Side-chain replacements in a minibinder against a bacterial DUF4440 protein

The binder covers a largely nonpolar face of β-strands, bordered by charged residues and loops, on a bacterial DUF4440 domain-containing protein. It is a 92-residue minibinder that lays two helices across this surface.

Target sequence: MTGDTLASTDIAATIRALEDARYAAVLAGDIDTFAALAHPELAYTHSNAEVDTLDSYLGKLRAGHYVYHRIDHPIARIAVVGDTAVVTGEMHADITAGGVRKRLANRAVAVWVREGGQWLLLAYWPTVIPGESR

Starting binder: SEEEEEDEEDEEEEEEILRYNLYIKLAFFARIISKAAKRGDKGGPPGKEGKEARRARQKKIFEAIAEAFFETQEEILKEYKKKKKKKKKKKK

Here is the predicted structure of the unmutated complex.
């Protein structure tokens, strides 16, 4: 077993746990935990093409604009290149956005970067799966 | 039929919207790559060898992100075509 193989497997397992943790945080309304996992330069895109900064997304969570009731986030692939990890998968959720209940069904790409020994979410980009969002 | 012609027009508009959204994603993607490359390449060796190593790593990051967006676009297109078939069957 080579060190490259072990390191890549360990990083992928770490990224899976971080993806689980960030979704669990917003599901629980644990905004401080999400903020700790996020890069200060986070670009959080929504399926309606709006883009939040870290601060604006946290503000919307604190205001109760986004409330997550259920999240399923199957991961299809994690590609690790040095201190960058690219996650491809899906995000299916029941949410309230701006007081309106919605069902999300999205393909999702997330980018994590390691800085100072810590992996941080740098970008999230969902894409609507036609005919499944309500 | 008139309804079939409206569906074909709607399909063309939806495909154009999907293509436009791809261009927006690619522009956003380029910004993400730039940020990831700067963050991940700090502290590399100086000089020509360090620049070549950073460029090679940046290319691999670009390829990984591009592959992720390409796979997403392909799956979205498959779902769009499946939705069109269902809509056509319901009209019969």
């Amino acid at each position: 077993m080579t060190g490259d193989t072990l390191a890549s497997t360990d990083i992928a397992a770490t990224i899976r746990a971080l993806e689980d943790a960030r979704y669990a945080a917003v599901l629980a309304g644990d905004i401080d935990t999400f903020a700790a996992l996020a890069h200060p330069e986070l670009a959080y895109t929504h399926s309606n093409a709006e883009v939040d900064t870290l601060d604006s997304y946290l503000g919307k969570l604190r205001a109760g604009h986004y409330v997550y009731h259920r999240i399923d986030h199957p991961i299809a692939r994690i590609a690790v290149v040095g201190d960058t990890a690219v996650v491809t998968g899906e995000m299916h959720a029941d949410i309230t956005a701006g007081g309106v209940r919605k069902r999300l069904a999205n393909r999702a790409v997330a980018v994590w970067v390691r800085e100072g020994g810590q992996w941080l979410l740098l970008a999230y980009w969902p894409t609507v799966i036609p005919g499944e969002s309500r | 039929s008139e309804e079939e012609e409206e569906d074909e027009e709607d399909e063309e508009e939806e495909e154009e919207i999907l293509r436009y959204n791809l261009y927006i994603k690619l522009a956003f993607f380029a910004r993400i790559i730039s940020k990831a490359a700067k963050r991940g390449d700090k502290g590399g060796p100086p000089g020509k060898e360090g620049k070549e190593a950073r460029r090679a790593r940046q290319k691999k990051i670009f390829e990984a992100i591009a592959e992720a967006f390409f796979e997403t676009q392909e799956e979205i297109l498959k779902e769009y075509k499946k939705k069109k078939k269902k809509k056509k069957k319901k009209k019969k």

Every structure and binding outcome here is computed, and nothing is measured. Each mutant is made from, and compared with, the best design so far, called the incumbent. Replacements are always in the binder.

1. I61F enlarges a helix 2 isoleucine that rests on target V81 and T84. The model expects binding to fall sharply. The mutant has no reliable placement, perhaps because the ring is too bulky for this spot. The starting design remains the incumbent.

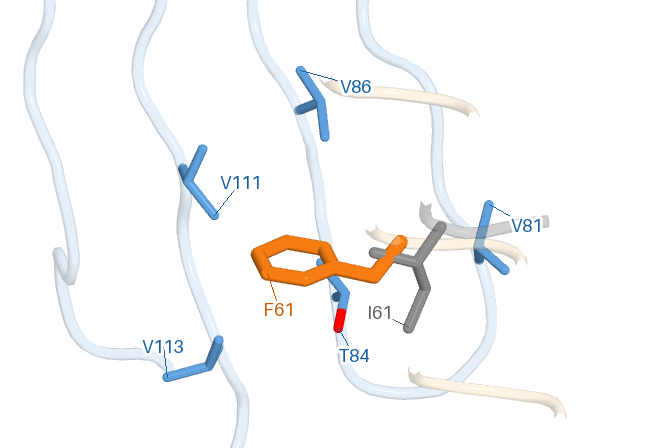
I61F beside target V81, T84 and V86, with the old side chain in gray, the new one in orange and target residues in blue. The close-ups each come from a single predicted structure, whose polar contacts are dashed; the text goes by what most predictions agree on, which may be fewer bonds.

2. I61V trims one carbon from the same isoleucine over target V81 and T84. The predicted effect on binding is positive. Valine keeps both contacts, while binder K60 eases away from target V81. A smaller branched side chain seems to fit better, and this mutant becomes the incumbent.

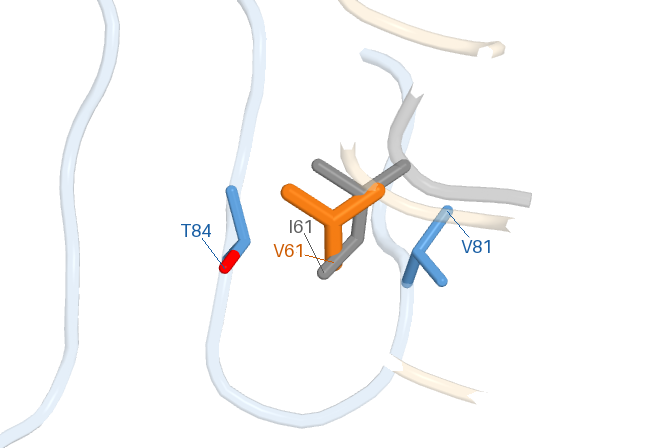
I61V with target V81 and T84.

3. K60V replaces a helix 2 lysine that now only grazes target V81. The mutant is predicted to lose affinity. The model cannot dock it with confidence, which so faint a contact does not explain. K60 stays.

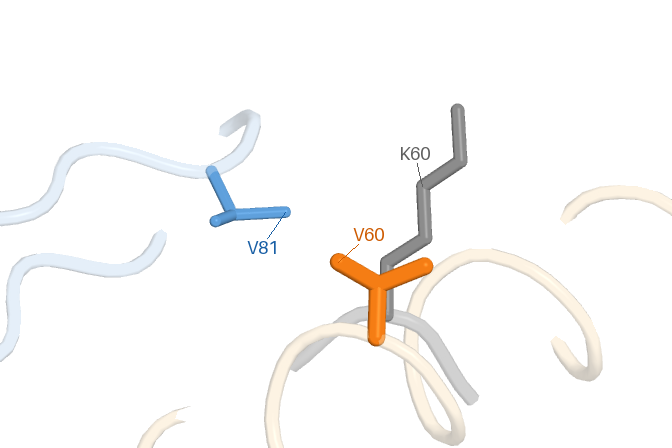
K60V with target V81.

4. F69K puts a charge on helix 2 where phenylalanine lies against target V109 and W125. Binding is expected to drop steeply. No dependable complex emerges, probably because lysine removes nonpolar packing and is costly to bury. F69 stays.

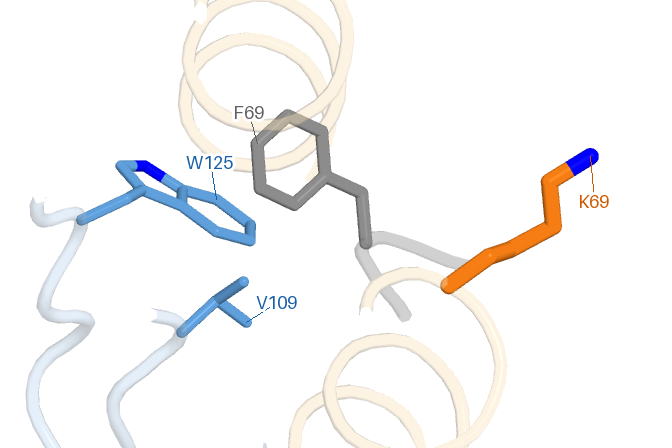
F69K laid onto the earlier design's pose, with target V109 and W125.

5. N21R+T72W changes a helix 1 asparagine with no lasting target contact and a helix 2 threonine that touches target R107. The computed effect is strongly negative. The binder finds no settled position. Tryptophan may crowd the strands, but neither replacement is tested alone, and both are dropped.

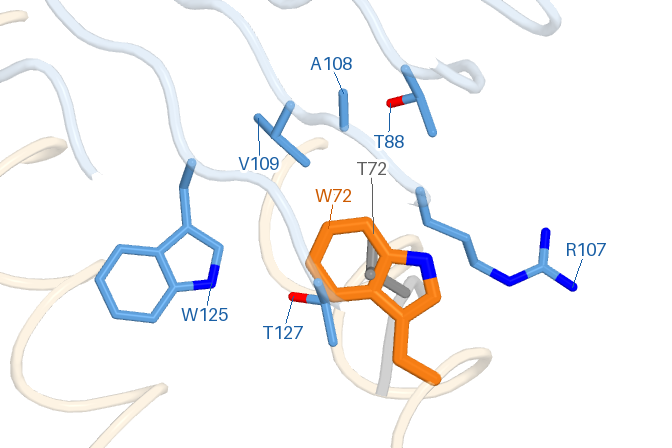
T72W with target T88, R107, V109, W125 and T127.

6. V61N+E71R alters the valine on target V81 and T84 and the helix 2 glutamate paired with target R77. A large loss of affinity is predicted. There is no convincing bound arrangement. An amide on a nonpolar patch, repulsion between arginines, or both could be responsible. The incumbent stands.

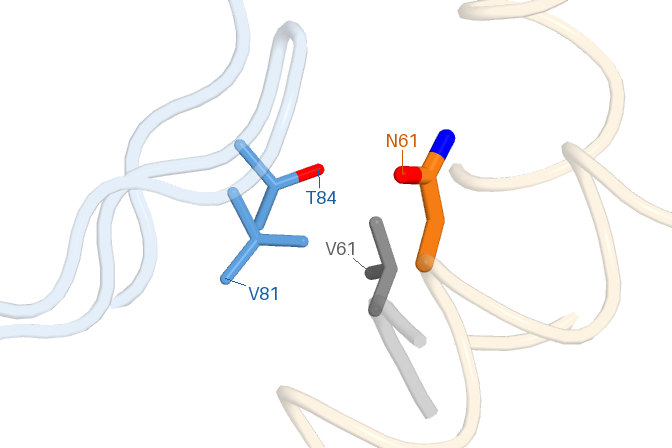
V61N with target V81 and T84.

7. A64M+F69L changes two helix 2 residues: an alanine that skims target V81 and V86, and the phenylalanine on target V109 and W125. The model expects binding to hold. The binder shifts, with M64 reaching target A79, V80, V81, T84 and V86, while L69 keeps only W125. A gain at one position may offset a loss at the other. Neither is kept.

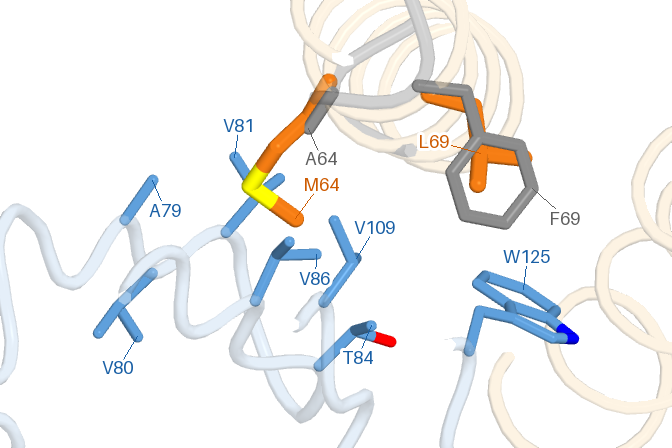
A64M+F69L with target A79, V81, V86, V109 and W125.

8. L22F replaces a helix 1 leucine that brushes target T127. The modelled effect is neutral. The ring finds no stable partner on the target, so its extra surface apparently goes unused. L22 stays.

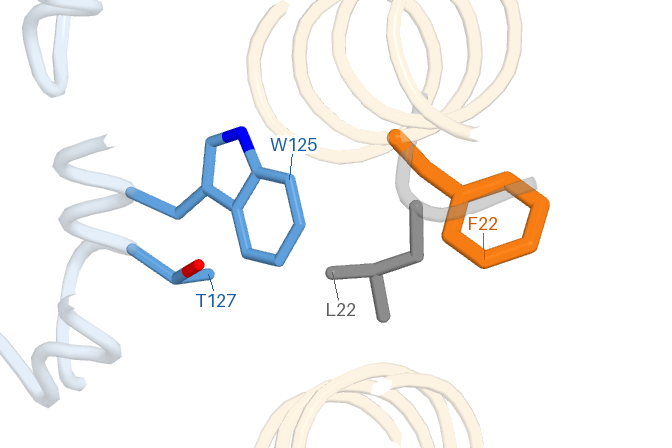
L22F with target W125 and T127.

9. K25H replaces a helix 1 lysine that leans on target W125 and hydrogen-bonds to the backbone of target P126. The mutant is predicted to keep the incumbent's affinity. Histidine still meets W125 but lacks the hydrogen bond, suggesting that bond is dispensable. It is not carried forward.

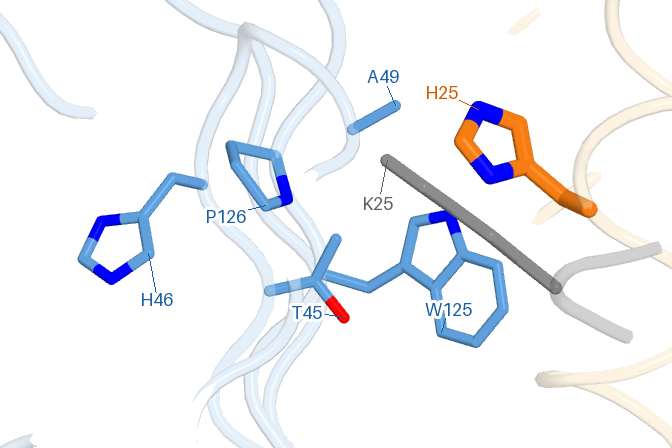
K25H with target T45, W125 and P126.

10. A36M lengthens a helix 1 alanine that sits on target L122. Binding is expected to stay level. Methionine makes only glancing contact with target V113 and L122, so length alone seems to add little. The incumbent is unchanged.

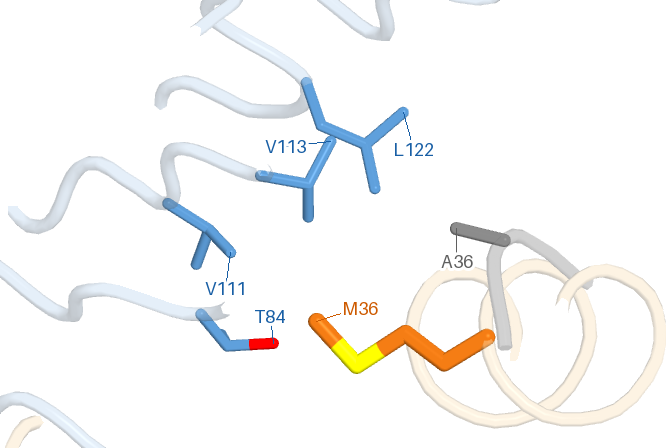
A36M with target V113 and L122, the old binder laid onto the new pose.

11. F29R+R39S changes two helix 1 residues: a phenylalanine against target A123 and W125, and an arginine salt-bridged to target E41. The computed effect is neutral. R29 hardly reaches W125, S39 hydrogen-bonds to target E115, and binder T72 picks up target T127. These contacts may compensate for those lost. The pair is not kept.

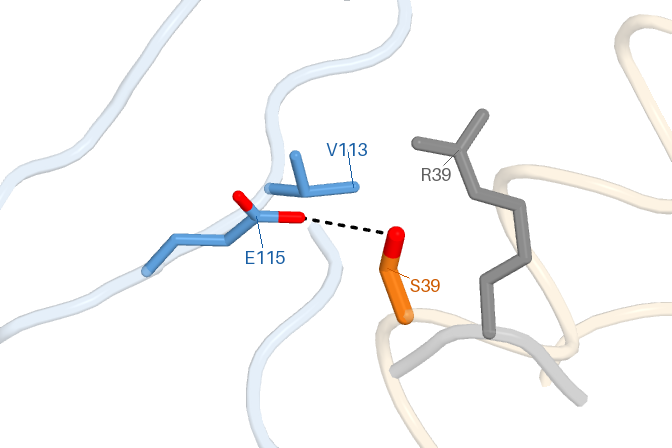
R39S with target V113 and E115, the old binder laid onto the new pose.

12. I65L swaps a helix 2 isoleucine on target V111 for its isomer. Predicted affinity matches the incumbent's. Leucine lies on target V86 instead, apparently an even trade of nonpolar contacts. I65 stays.

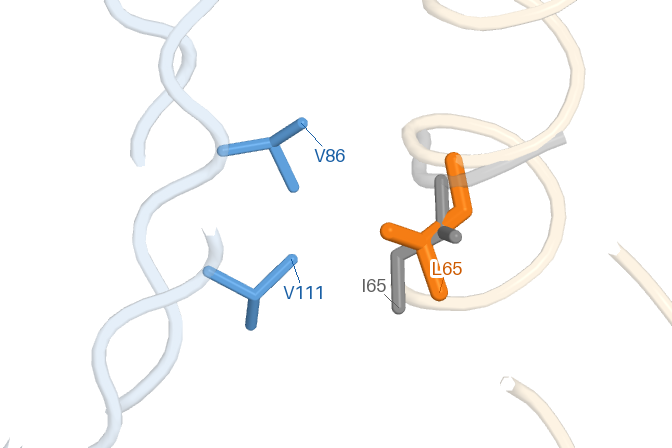
I65L with target V86 and V111.

13. T72I replaces the threonine beside target R107. The model expects binding to rise. Isoleucine keeps that contact and adds target T88 and T127. Branched like threonine but wholly nonpolar, it probably suits the threonine methyl groups and arginine stem facing it. This mutant becomes the incumbent.

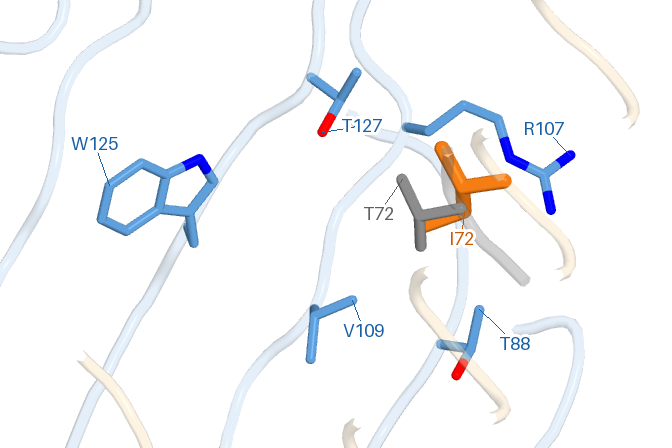
T72I with target T88, R107 and T127.

14. K25G+L26Y removes the lysine that lies on target W125 and now hydrogen-bonds to target T127, and changes a neighbouring leucine with no persistent target contact. The predicted effect is positive. G25 scarcely meets W125, and Y26 has no steady partner. However, binder L22 gains target T127 and binder F29 gains target V109 and Y124, while binder I65 and I72 give up contacts. Glycine may let helix 1 settle closer, though the two replacements are not separated. Both enter the incumbent.

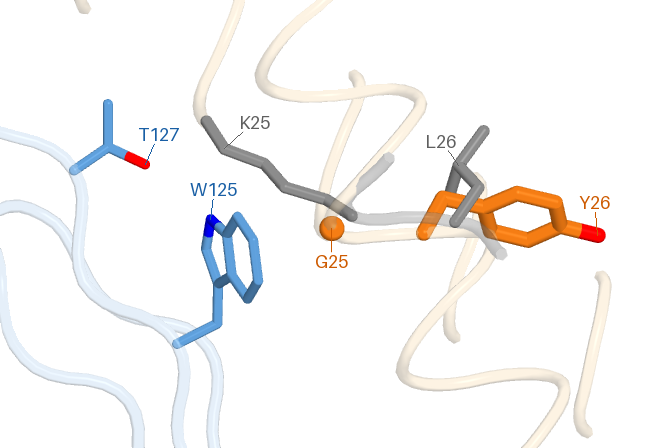
K25G+L26Y with target W125 and T127.

15. A36V replaces the alanine, now only lightly touching target L122. The mutant is predicted to gain affinity. Valine nestles against target H39 and L122, so a compact branch seems to fill a space that alanine and flexible methionine fit less well. This is the new incumbent.

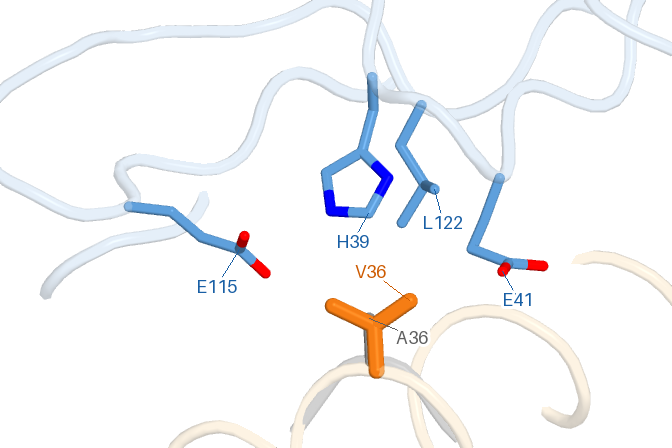
A36V with target H39, E41, E115 and L122.

16. G40R adds a side chain at a helix 1 position with no regular target contact. The model expects binding to hold. Arginine forms a salt bridge with target D83, but such a pair at the rim probably earns little in competition with water. G40 stays.

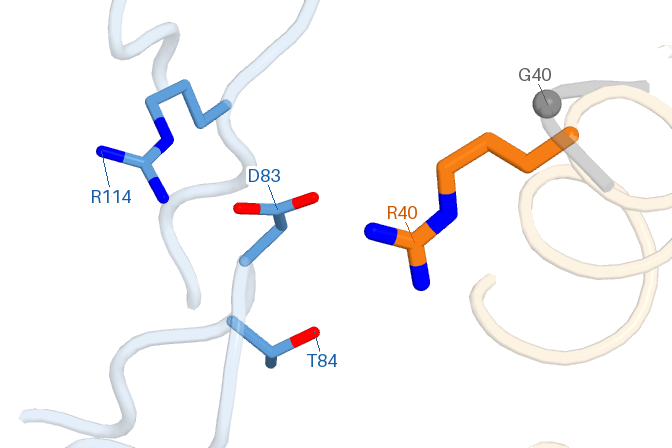
G40R with target D83, T84 and R114.

17. G25L replaces the glycine that just reaches target W125. The computed effect is strongly negative. Leucine contacts W125, but the binder shifts: its L22 leaves target T127, and its F28 trades target A43 and V51 for T45. Lysine and histidine fit here in an earlier background, so size alone is an incomplete explanation. Leucine's branched shape may disturb the way helix 1 now sits. G25 stays.

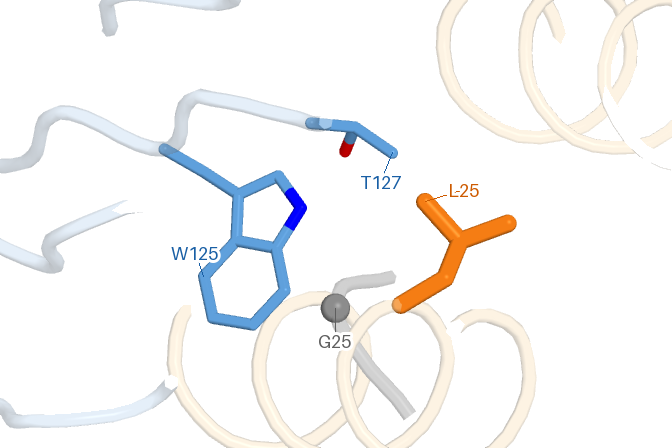
G25L with target W125 and T127.

18. K83V replaces a helix 2 lysine in faint contact with target P130. Affinity is predicted to stay about the same. Valine makes no lasting contact, suggesting that this position contributes little. K83 stays.

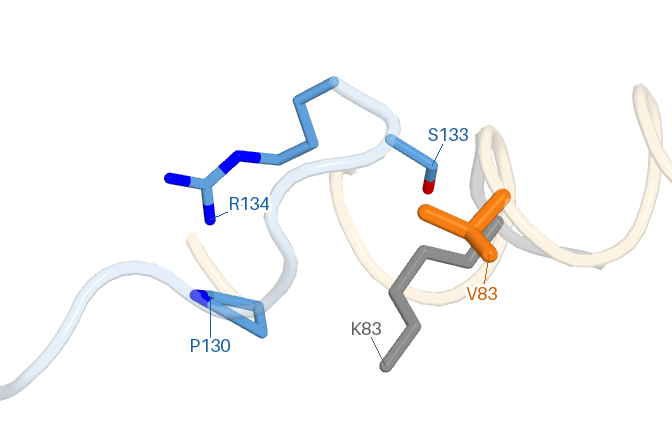
K83V with target P130, S133 and R134.

The best design overall is mutant 15, which carries K25G+L26Y+A36V+I61V+T72I. It is predicted to bind far better than the start, and its interface is modelled with confidence.

Final binder: SEEEEEDEEDEEEEEEILRYNLYIGYAFFARIISKVAKRGDKGGPPGKEGKEARRARQKKVFEAIAEAFFEIQEEILKEYKKKKKKKKKKKK

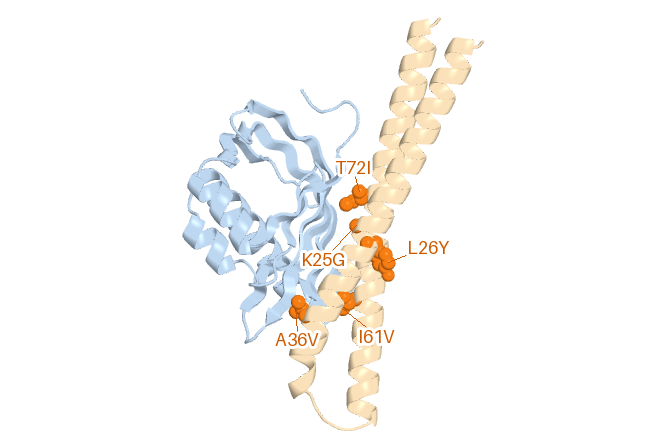
The final complex, with the target in pale blue, the binder in pale orange and side chains that differ from the start as orange spheres.

The predictions favor a binder that covers the strands with closely fitting nonpolar side chains. At the centre, binder F28, F29 and F69 surround target W125. Leucine at 69 and arginine at 29 are tolerated, though each is seen only with a second replacement. Around this core, compact branched residues fare best: valine at 36 against target H39 and L122, valine at 61 against target V81 and T84, and isoleucine at 72 against target R107 and V109. Glycine at 25 and tyrosine at 26 are favored as a pair.

At the rim, binder R39, E71 and E75 form salt bridges with target E41, R77 and R107 respectively, and binder I76 and Y80 cover target P130, though none is tested alone. An extra salt bridge from position 40 brings no predicted gain.

The predictions argue against phenylalanine at 61, lysine at 69, leucine at 25 and valine at 60, and against the pairs N21R+T72W and V61N+E71R. On this surface they favor side chains sized to the available space over added bulk.